Interviewer: What surface does this antibody Fv cover on its target, a rhodanese-like domain-containing protein from Bacillota?

The target sequence is: MGQTISQTDFEALMTIKKINIIDVREEHEYHLGHIPNVLNIPLSRLSTSLDQFKQDETYYLVCQSGGRSQMACMMLAQLGINAINVQGGMMEWRGPIE

The starting design is: VH: QVQLVESGPEMRKPGESLKISCKTSGYSLRKFGIAWVRQLPGKGLQWMGIILPYISEIRYHPSVQGHVTMSTDSSLTTAYLQWSSLKASDTGIYYCARGFDDESPEDPFESWGQGTLVTVSS VL: DIQLTQSPDSLAVSLGERATINCKSSQSLLGISSGLDNLAWYQHKSGQPPKLLFFWGKFRYSGVSDRFSGSGSGTDFTLTIDNLQAEDVALYYCQHLSDESSNFGQGTKLEIK

The predicted pose of the binder on its target:
């Protein structure tokens, strides 16, 4: 299992500094409601979008329940990309939605 | 912690009914599906099917379609595998399993129950 | 329906040596859009439930020893166990993952020579 962050710590971190957040849900899920100003790279295309990741940066991954993003984080870590799973995903998100 | 706890071993005669259970701990079946996998004597693992409560679907492997029934309780904490009429060839170990996310039936199985031994003999 | 054929059906390997297990699929498991193979590997020890080793063909599940590696793509996949240990004695299965069915290979029995 890769690194994880609780919803509470994730929300607090967002208020303190700018962080890289990736929504790995499919486009239709993203368009029904997502965290504002967050890039969508669906899991179904993540492995063919690796050029969008920098190895010296940290990425916070969000999906619906945390399961898909956990798999994505394990994959990215094995590819040398630092990724942190947001526990509980959008189901537990209490912040703004756009 | 996600745990899947199956009901205990069962002994039956051919023609009898049986319902075994897989109780979830640490999450709800509202967002998660449960697969059933069996191992018959001298055989490998065989996927039997999956119940997906969030989309109200049940998918059976053809070899067990019409022979078994998959269901859940109304509180969505327990999945069931049921036979109305057991055959001796049903003797085996039955596992429940789930993936990472119940929105994808294509997930590998991260969590497994301990297995239920079902023995069917005269 | 997709069929998985493992080879060999059984093998015996000396402690400290390498074990190689192959899995062949009747159809490509490579996702056209995703670029990911819909294949998993499991270890099944007597008296225990199966344990996930690899997902998407070659990505190691958390806690799995780095002595294990998964490789291959499309129709041909390989599980390799380096520096074989006594605790590696088990049955090994590949599994294809599909929204219609998720069948296992027939299994490969690994023993210490």
């Amino acid at each position: 299992m890769g690194q994880t962050i609780s919803q509470t710590d994730f929300e607090a971190l967002m208020t303190i500094k700018k962080i890289n957040i990736i929504d790995v849900r499919e486009e239709h899920e993203y368009h029904l409601g997502h965290i504002p100003n967050v890039l969508n790279i669906p899991l179904s295309r993540l492995s063919t979008s690796l050029d969008q990741f920098k190895q010296d940066e940290t990425y916070y991954l969000v999906c619906q329940s945390g399961g898909r993003s956990q798999m994505a984080c394990m994959m990215l870590a094995q590819l040398g990309i630092n990724a942190i799973n947001v526990q509980g995903g959008m189901m537990e998100w209490r912040g703004p939605i756009e | 912690q996600v745990q899947l706890v199956e009901s205990g071993p069962e002994m039956r005669k051919p023609g009898e009914s049986l319902k075994i259970s897989c109780k979830t701990s640490g999450y709800s079946l509202r967002k998660f599906g449960i697969a059933w996998v069996r191992q018959l004597p001298g055989k490998g693992l065989q996927w039997m099917g999956i119940i997906l409560p969030y989309i109200s679907e049940i998918r059976y492997h053809p070899s067990v379609q019409g022979h078994v029934t998959m269901s859940t309780d109304s509180s969505l904490t327990t999945a069931y595998l049921q036979w109305s009429s057991l055959k001796a060839s049903d003797t085996g170990i039955y596992y429940c399993a789930r993936g990472f996310d119940d929105e994808s039936p294509e997930d590998p199985f991260e969590s497994w129950g301990q297995g239920t031994l079902v023995t069917v003999s005269s | 329906d997709i069929q998985l054929t493992q080879s060999p059906d059984s093998l015996a390997v000396s402690l400290g040596e390498r074990a190689t297990i192959n899995c062949k699929s009747s159809q490509s498991l490579l996702g056209i859009s995703s670029g990911l193979d819909n294949l998993a590997w499991y270890q099944h020890k007597s008296g225990q439930p199966p344990k996930l080793l690899f997902f998407w063909g070659k990505f190691r599940y958390s806690g799995v020893s780095d002595r294990f590696s998964g490789s291959g793509s499309g129709t041909d996949f390989t599980l390799t166990i380096d520096n074989l240990q006594a605790e590696d004695v088990a049955l090994y299965y590949c599994q294809h993952l599909s929204d219609e069915s998720s069948n296992f290979g027939q299994g490969t029995k690994l023993e210490i020579k």

Designer: It covers a methionine-rich helix and neighbouring loops. Target Met71, Met74 and Met75 meet a cluster of aromatic rings, including heavy-chain Phe100 and light-chain Phe55, Trp56 and Phe59, with each chain numbered sequentially. All structures and binding outcomes here are computed predictions, not measurements.

Interviewer: What does heavy-chain Asp107→Thr do?

Designer: It is superior by the score and becomes the baseline. The aspartate only grazes target Met71, and threonine has no lasting contact. Removing a charge near a hydrophobic surface may be the benefit.

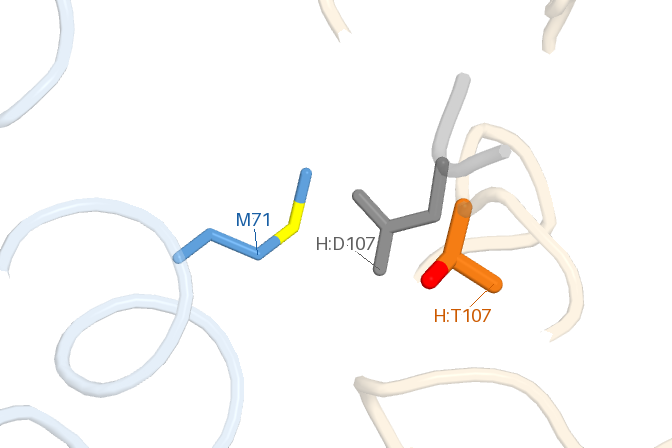
Heavy-chain Asp107→Thr near target Met71, with the old side chain gray, the new one orange and the target blue. The close-ups each come from a single predicted structure, whose polar contacts are dashed; the description keeps to bonds found in a majority of the models.

Interviewer: And heavy-chain Gly33→Ala and Glu106→Arg with light-chain Gly57→Ala?

Designer: Together they are expected to help greatly, and all three enter the baseline. None of these positions steadily touches the target before or after, so the contacts don't explain the gain.

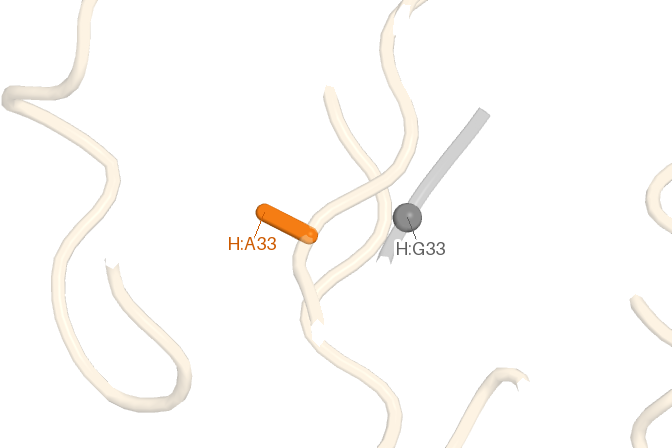
Heavy-chain Gly33→Ala, with no target residue near enough to draw.

Interviewer: How about heavy-chain Glu103→Asp with light-chain Trp56→Val and Ser62→Gly?

Designer: That design is far inferior by the score, so the baseline stands. It cannot be placed reliably on the target. In the baseline, Trp56 rests against target Leu43, Met71 and Met75, a span valine probably cannot cover. Position 103 also stays acidic, having sat near target Glu29, while Ser62 had little contact to lose. No single mutation can be blamed.

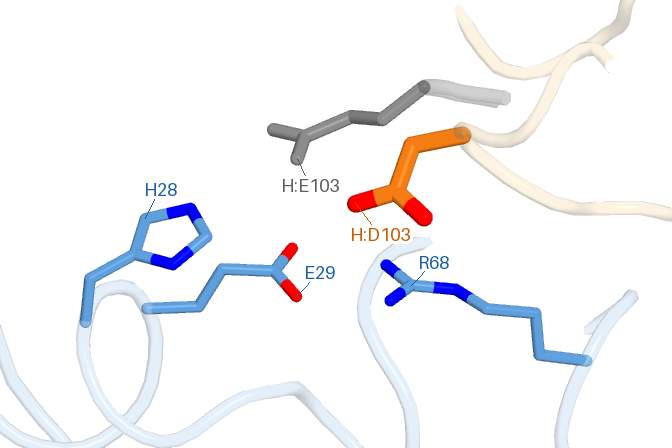
Heavy-chain Glu103→Asp overlaid on the baseline pose, with target His28, Glu29 and Arg68.

Interviewer: What of heavy-chain Tyr54→Asp with light-chain Phe55→Ser and Phe59→Leu?

Designer: They are expected to hurt badly and are dropped. No dependable binding arrangement emerges. Tyr54 had hydrogen-bonded to target Gln64 and touched Met91, while the phenylalanines covered the target helix from Met71 to Leu79. Losing three rings plausibly removes too much packing.

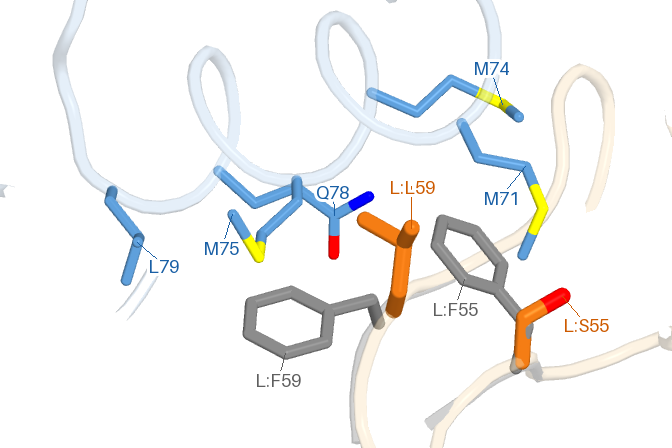
Light-chain Phe59→Leu and Phe55→Ser overlaid on the baseline pose, with target Met71, Met74, Met75, Gln78 and Leu79.

Interviewer: Suppose the mutations are light-chain Ser34→Arg, Trp56→Met and Tyr61→Phe?

Designer: By the score, that is far inferior, and the baseline stays. Arg34 keeps a backbone hydrogen bond to target Ser47 but loses serine's backbone pairing with target Ser44. Met56 holds none of the tryptophan's contacts. Phe61 still touches target Met74, and light-chain Phe55 gains target Met75, apparently too little compensation.

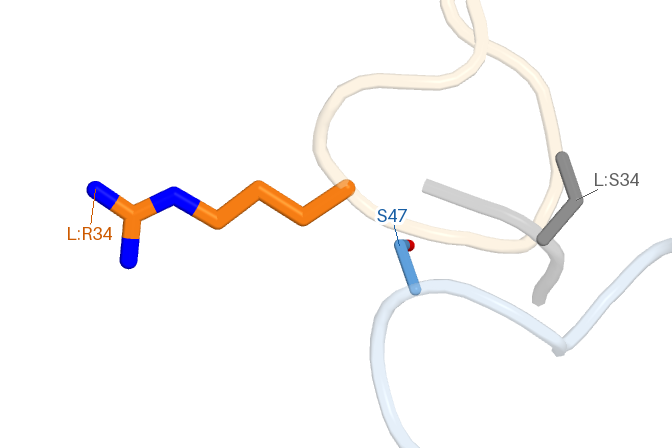
Light-chain Ser34→Arg beside target Ser47, with the old binder overlaid on the new pose.

Interviewer: What happens with heavy-chain Phe100→Leu and Asp101→Leu plus light-chain Phe59→Tyr?

Designer: The combination is expected to hurt substantially and is not kept. Phe100 reaches target Gly67, Gln70, Met71 and Met74, whereas leucine reaches only Met71. Leu101 still lies against target Arg68 but cannot form aspartate's salt bridge. Tyr59 preserves the old contacts, which suggests, without proving, that the heavy-chain mutations cost more.

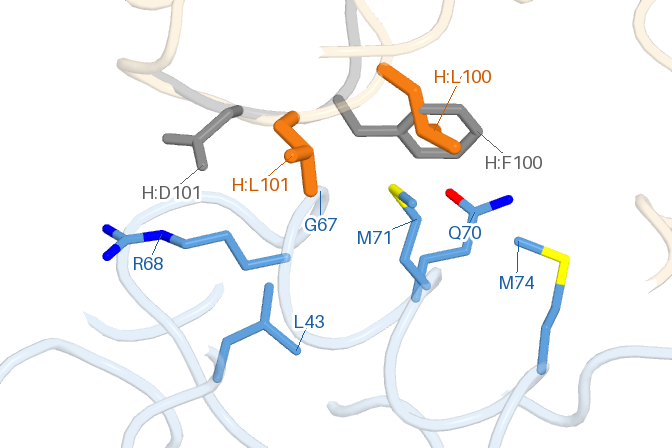
Heavy-chain Phe100→Leu and Asp101→Leu, with target Gly67, Arg68, Gln70, Met71 and Met74.

Interviewer: And heavy-chain Pro108→Ile with light-chain Phe59→Asn and Arg60→Ser?

Designer: This design is far inferior by the score and is set aside. Its placement is uncertain. Previously, Pro108 touched target Met71, and Arg60 made a backbone hydrogen bond to target Gln78. Polar asparagine also seems a poor substitute for a ring lying on target Met75 and Leu79.

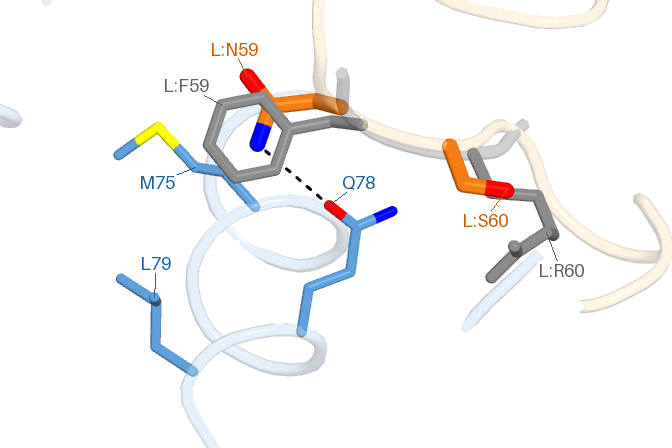
Light-chain Phe59→Asn and Arg60→Ser, with target Met75, Gln78 and Leu79.

Interviewer: How does heavy-chain Asp101→Gly fare with light-chain Gly35→Tyr and Phe55→Ile?

Designer: They are expected to hurt greatly, leaving the baseline unchanged. Tyr35 settles against target Thr48, and Ile55 retains target Met71 and Met74. Glycine, however, gives up the salt bridge to target Arg68, which heavy-chain Glu103 takes over, and heavy-chain Phe100 loses target Met74. The rearranged heavy-chain loop may fit less well.

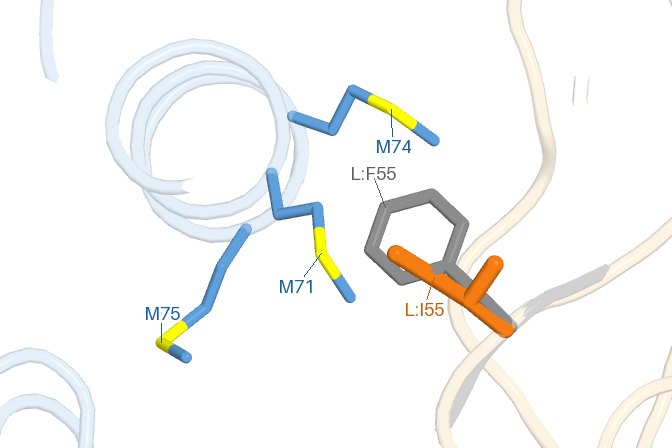
Light-chain Phe55→Ile, with target Met71, Met74 and Met75.

Interviewer: What about heavy-chain Tyr54→Gln and Asp101→Glu with light-chain Trp56→Phe?

Designer: The result is far inferior by the score and is discarded. Glu101 keeps the bridge to target Arg68 and adds hydrogen bonds to Ser65 and Gly67. But Gln54 loses the tyrosine's contacts, Phe56 misses target Leu43, and heavy-chain Lys31 and Asp102 lose their salt bridges. Those losses presumably outweigh the new bonds.

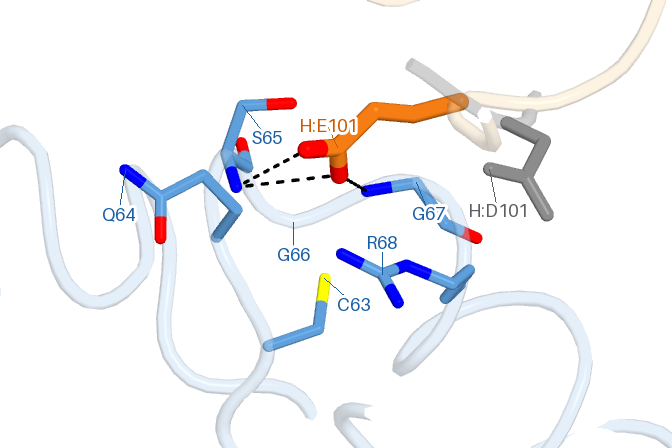
Heavy-chain Asp101→Glu, with the target stretch from Cys63 to Arg68.

Interviewer: And heavy-chain Pro53→Ala, Asp102→Ile and Glu103→Ile?

Designer: These are expected to help, and they join the baseline. Both acids sat near target Glu29, so replacing them may relieve repulsion, even at the cost of Asp102's bridge to target Arg68. Ile102 now lies against target Gln64 and Ser65, and Ile103 against target Arg68. Position 53 has no steady contact either way. The credit belongs to the set.

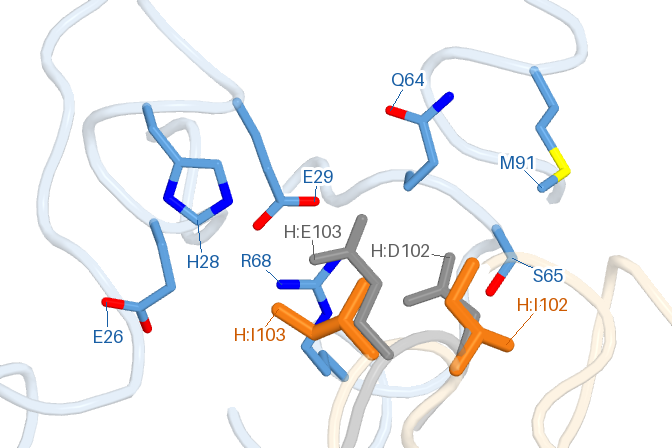
Heavy-chain Asp102→Ile and Glu103→Ile, with target residues including Glu29, Gln64, Ser65 and Arg68.

Interviewer: What comes of heavy-chain Asp101→Arg with light-chain Gly35→Lys and Phe55→Ser?

Designer: By the score it is far inferior, so the baseline holds. The model finds no convincing complex. Arginine puts a positive charge where aspartate paired with target Arg68, and serine removes a ring from target Met71 and Met74. Either could be costly, as could lysine where glycine merely brushed target Ser47 and Thr48.

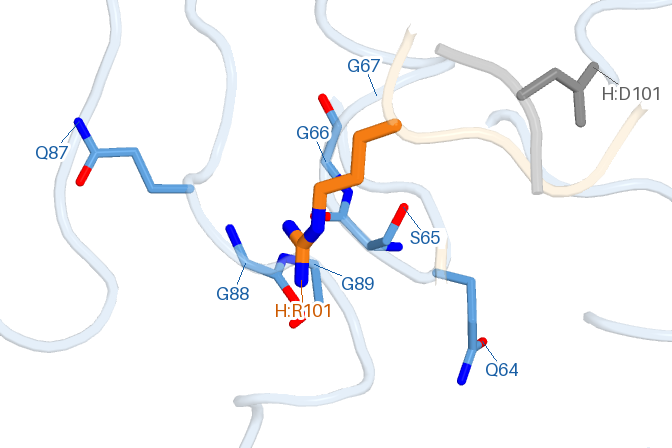
Heavy-chain Asp101→Arg overlaid on the baseline pose, with target Gln64 to Gly67 and Gln87 to Gly89.

Interviewer: What does light-chain Phe55→Tyr do alone?

Designer: It is expected to hurt severely and is not adopted. With just an added hydroxyl, the binder no longer has a reliable placement. Phenylalanine sits against target Met71 and Met74, and I infer that this spot has little room for a polar extension.

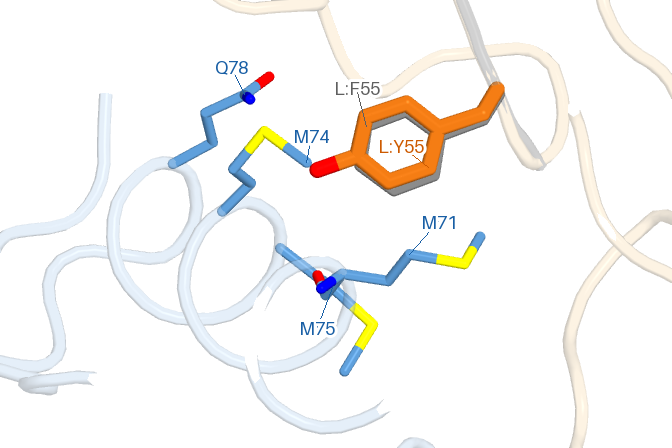
Light-chain Phe55→Tyr overlaid on the baseline pose, with target Met71, Met74, Met75 and Gln78.

Interviewer: And light-chain Ser62→Tyr?

Designer: It is about level by the score, so serine stays. Tyrosine keeps the contact with target Met1 and adds Gly2, Gln70 and Met74. Touching more of the target doesn't necessarily improve predicted binding.

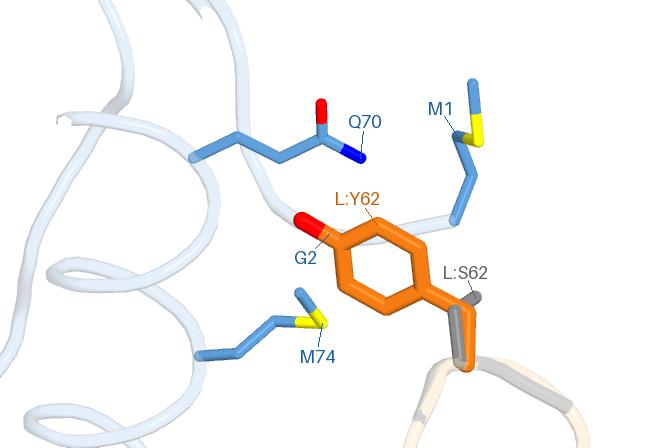
Light-chain Ser62→Tyr, with target Met1, Gly2, Gln70 and Met74.

Interviewer: How about heavy-chain Asp101→Ser?

Designer: That design is far inferior by the score, and aspartate remains. No trustworthy arrangement is predicted. Serine is small and polar but uncharged, so this isolated mutation suggests that the salt bridge to target Arg68 matters.

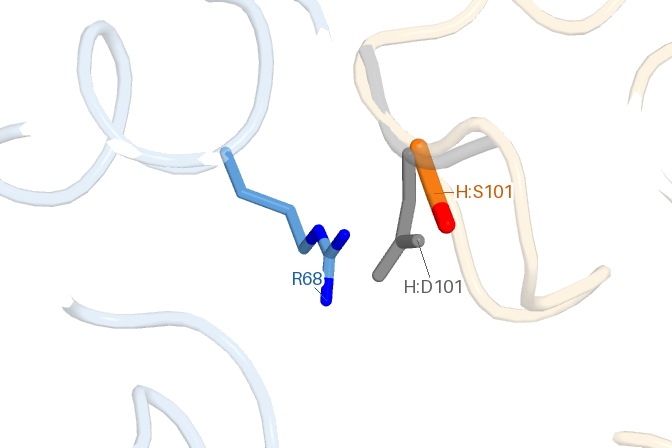
Heavy-chain Asp101→Ser overlaid on the baseline pose, with target Arg68.

Interviewer: And light-chain Phe59→Leu by itself?

Designer: It is expected to hurt greatly and is left out. Leucine keeps target Met75 and Gln78 but trades Leu79 for Met74. Heavy-chain Lys31 and Ile102 also lose contacts with target Ser65, and heavy-chain Pro108 with target Met71. The ring may help seat the whole Fv.

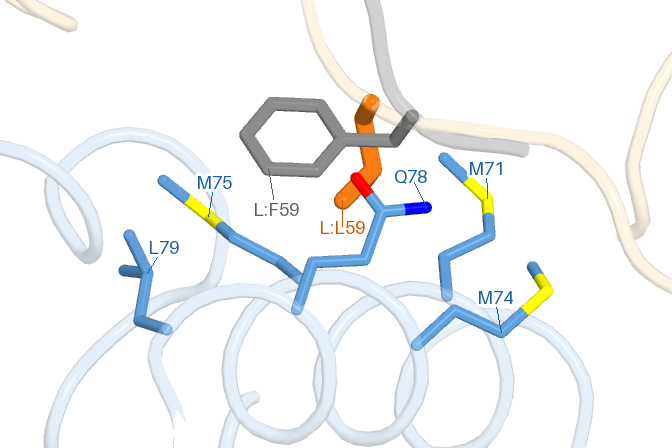
Light-chain Phe59→Leu, with target Met71, Met74, Met75, Gln78 and Leu79.

Interviewer: Which design comes out best overall?

Designer: The one carrying heavy-chain Gly33→Ala, Pro53→Ala, Asp102→Ile, Glu103→Ile, Glu106→Arg and Asp107→Thr, plus light-chain Gly57→Ala. It is far superior to the start by the score, and its interface is confidently predicted.

Its sequence is: VH: QVQLVESGPEMRKPGESLKISCKTSGYSLRKFAIAWVRQLPGKGLQWMGIILAYISEIRYHPSVQGHVTMSTDSSLTTAYLQWSSLKASDTGIYYCARGFDIISPRTPFESWGQGTLVTVSS VL: DIQLTQSPDSLAVSLGERATINCKSSQSLLGISSGLDNLAWYQHKSGQPPKLLFFWAKFRYSGVSDRFSGSGSGTDFTLTIDNLQAEDVALYYCQHLSDESSNFGQGTKLEIK

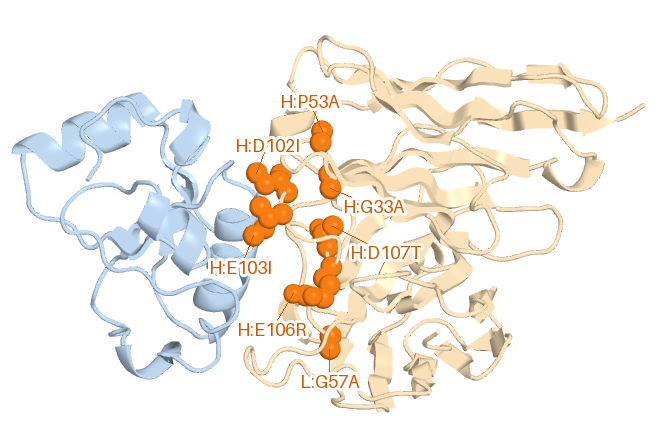
The whole final complex, with the target pale blue, the binder pale orange and side chains that differ from the start as orange spheres.

Interviewer: So what does this target want from a binder?

Designer: The predictions favor aromatic rings over its methionine-rich helix. Single mutations support phenylalanine at light-chain 55 and 59. The case for light-chain Trp56 and heavy-chain Phe100 rests on contacts and combined mutations, as does that for heavy-chain Tyr54 beside target Gln64 and light-chain Ser34 against target Ser44.

They also favor carefully placed charge: aspartate at heavy-chain 101 facing target Arg68, with uncharged side chains such as isoleucine at 102 and 103, where acids approach target Glu29. Positions outside the interface deserve attention too, since the largest predicted gain arises there. The changes to avoid are shrinking the central rings, adding a hydroxyl to light-chain Phe55 and removing the charge from heavy-chain Asp101.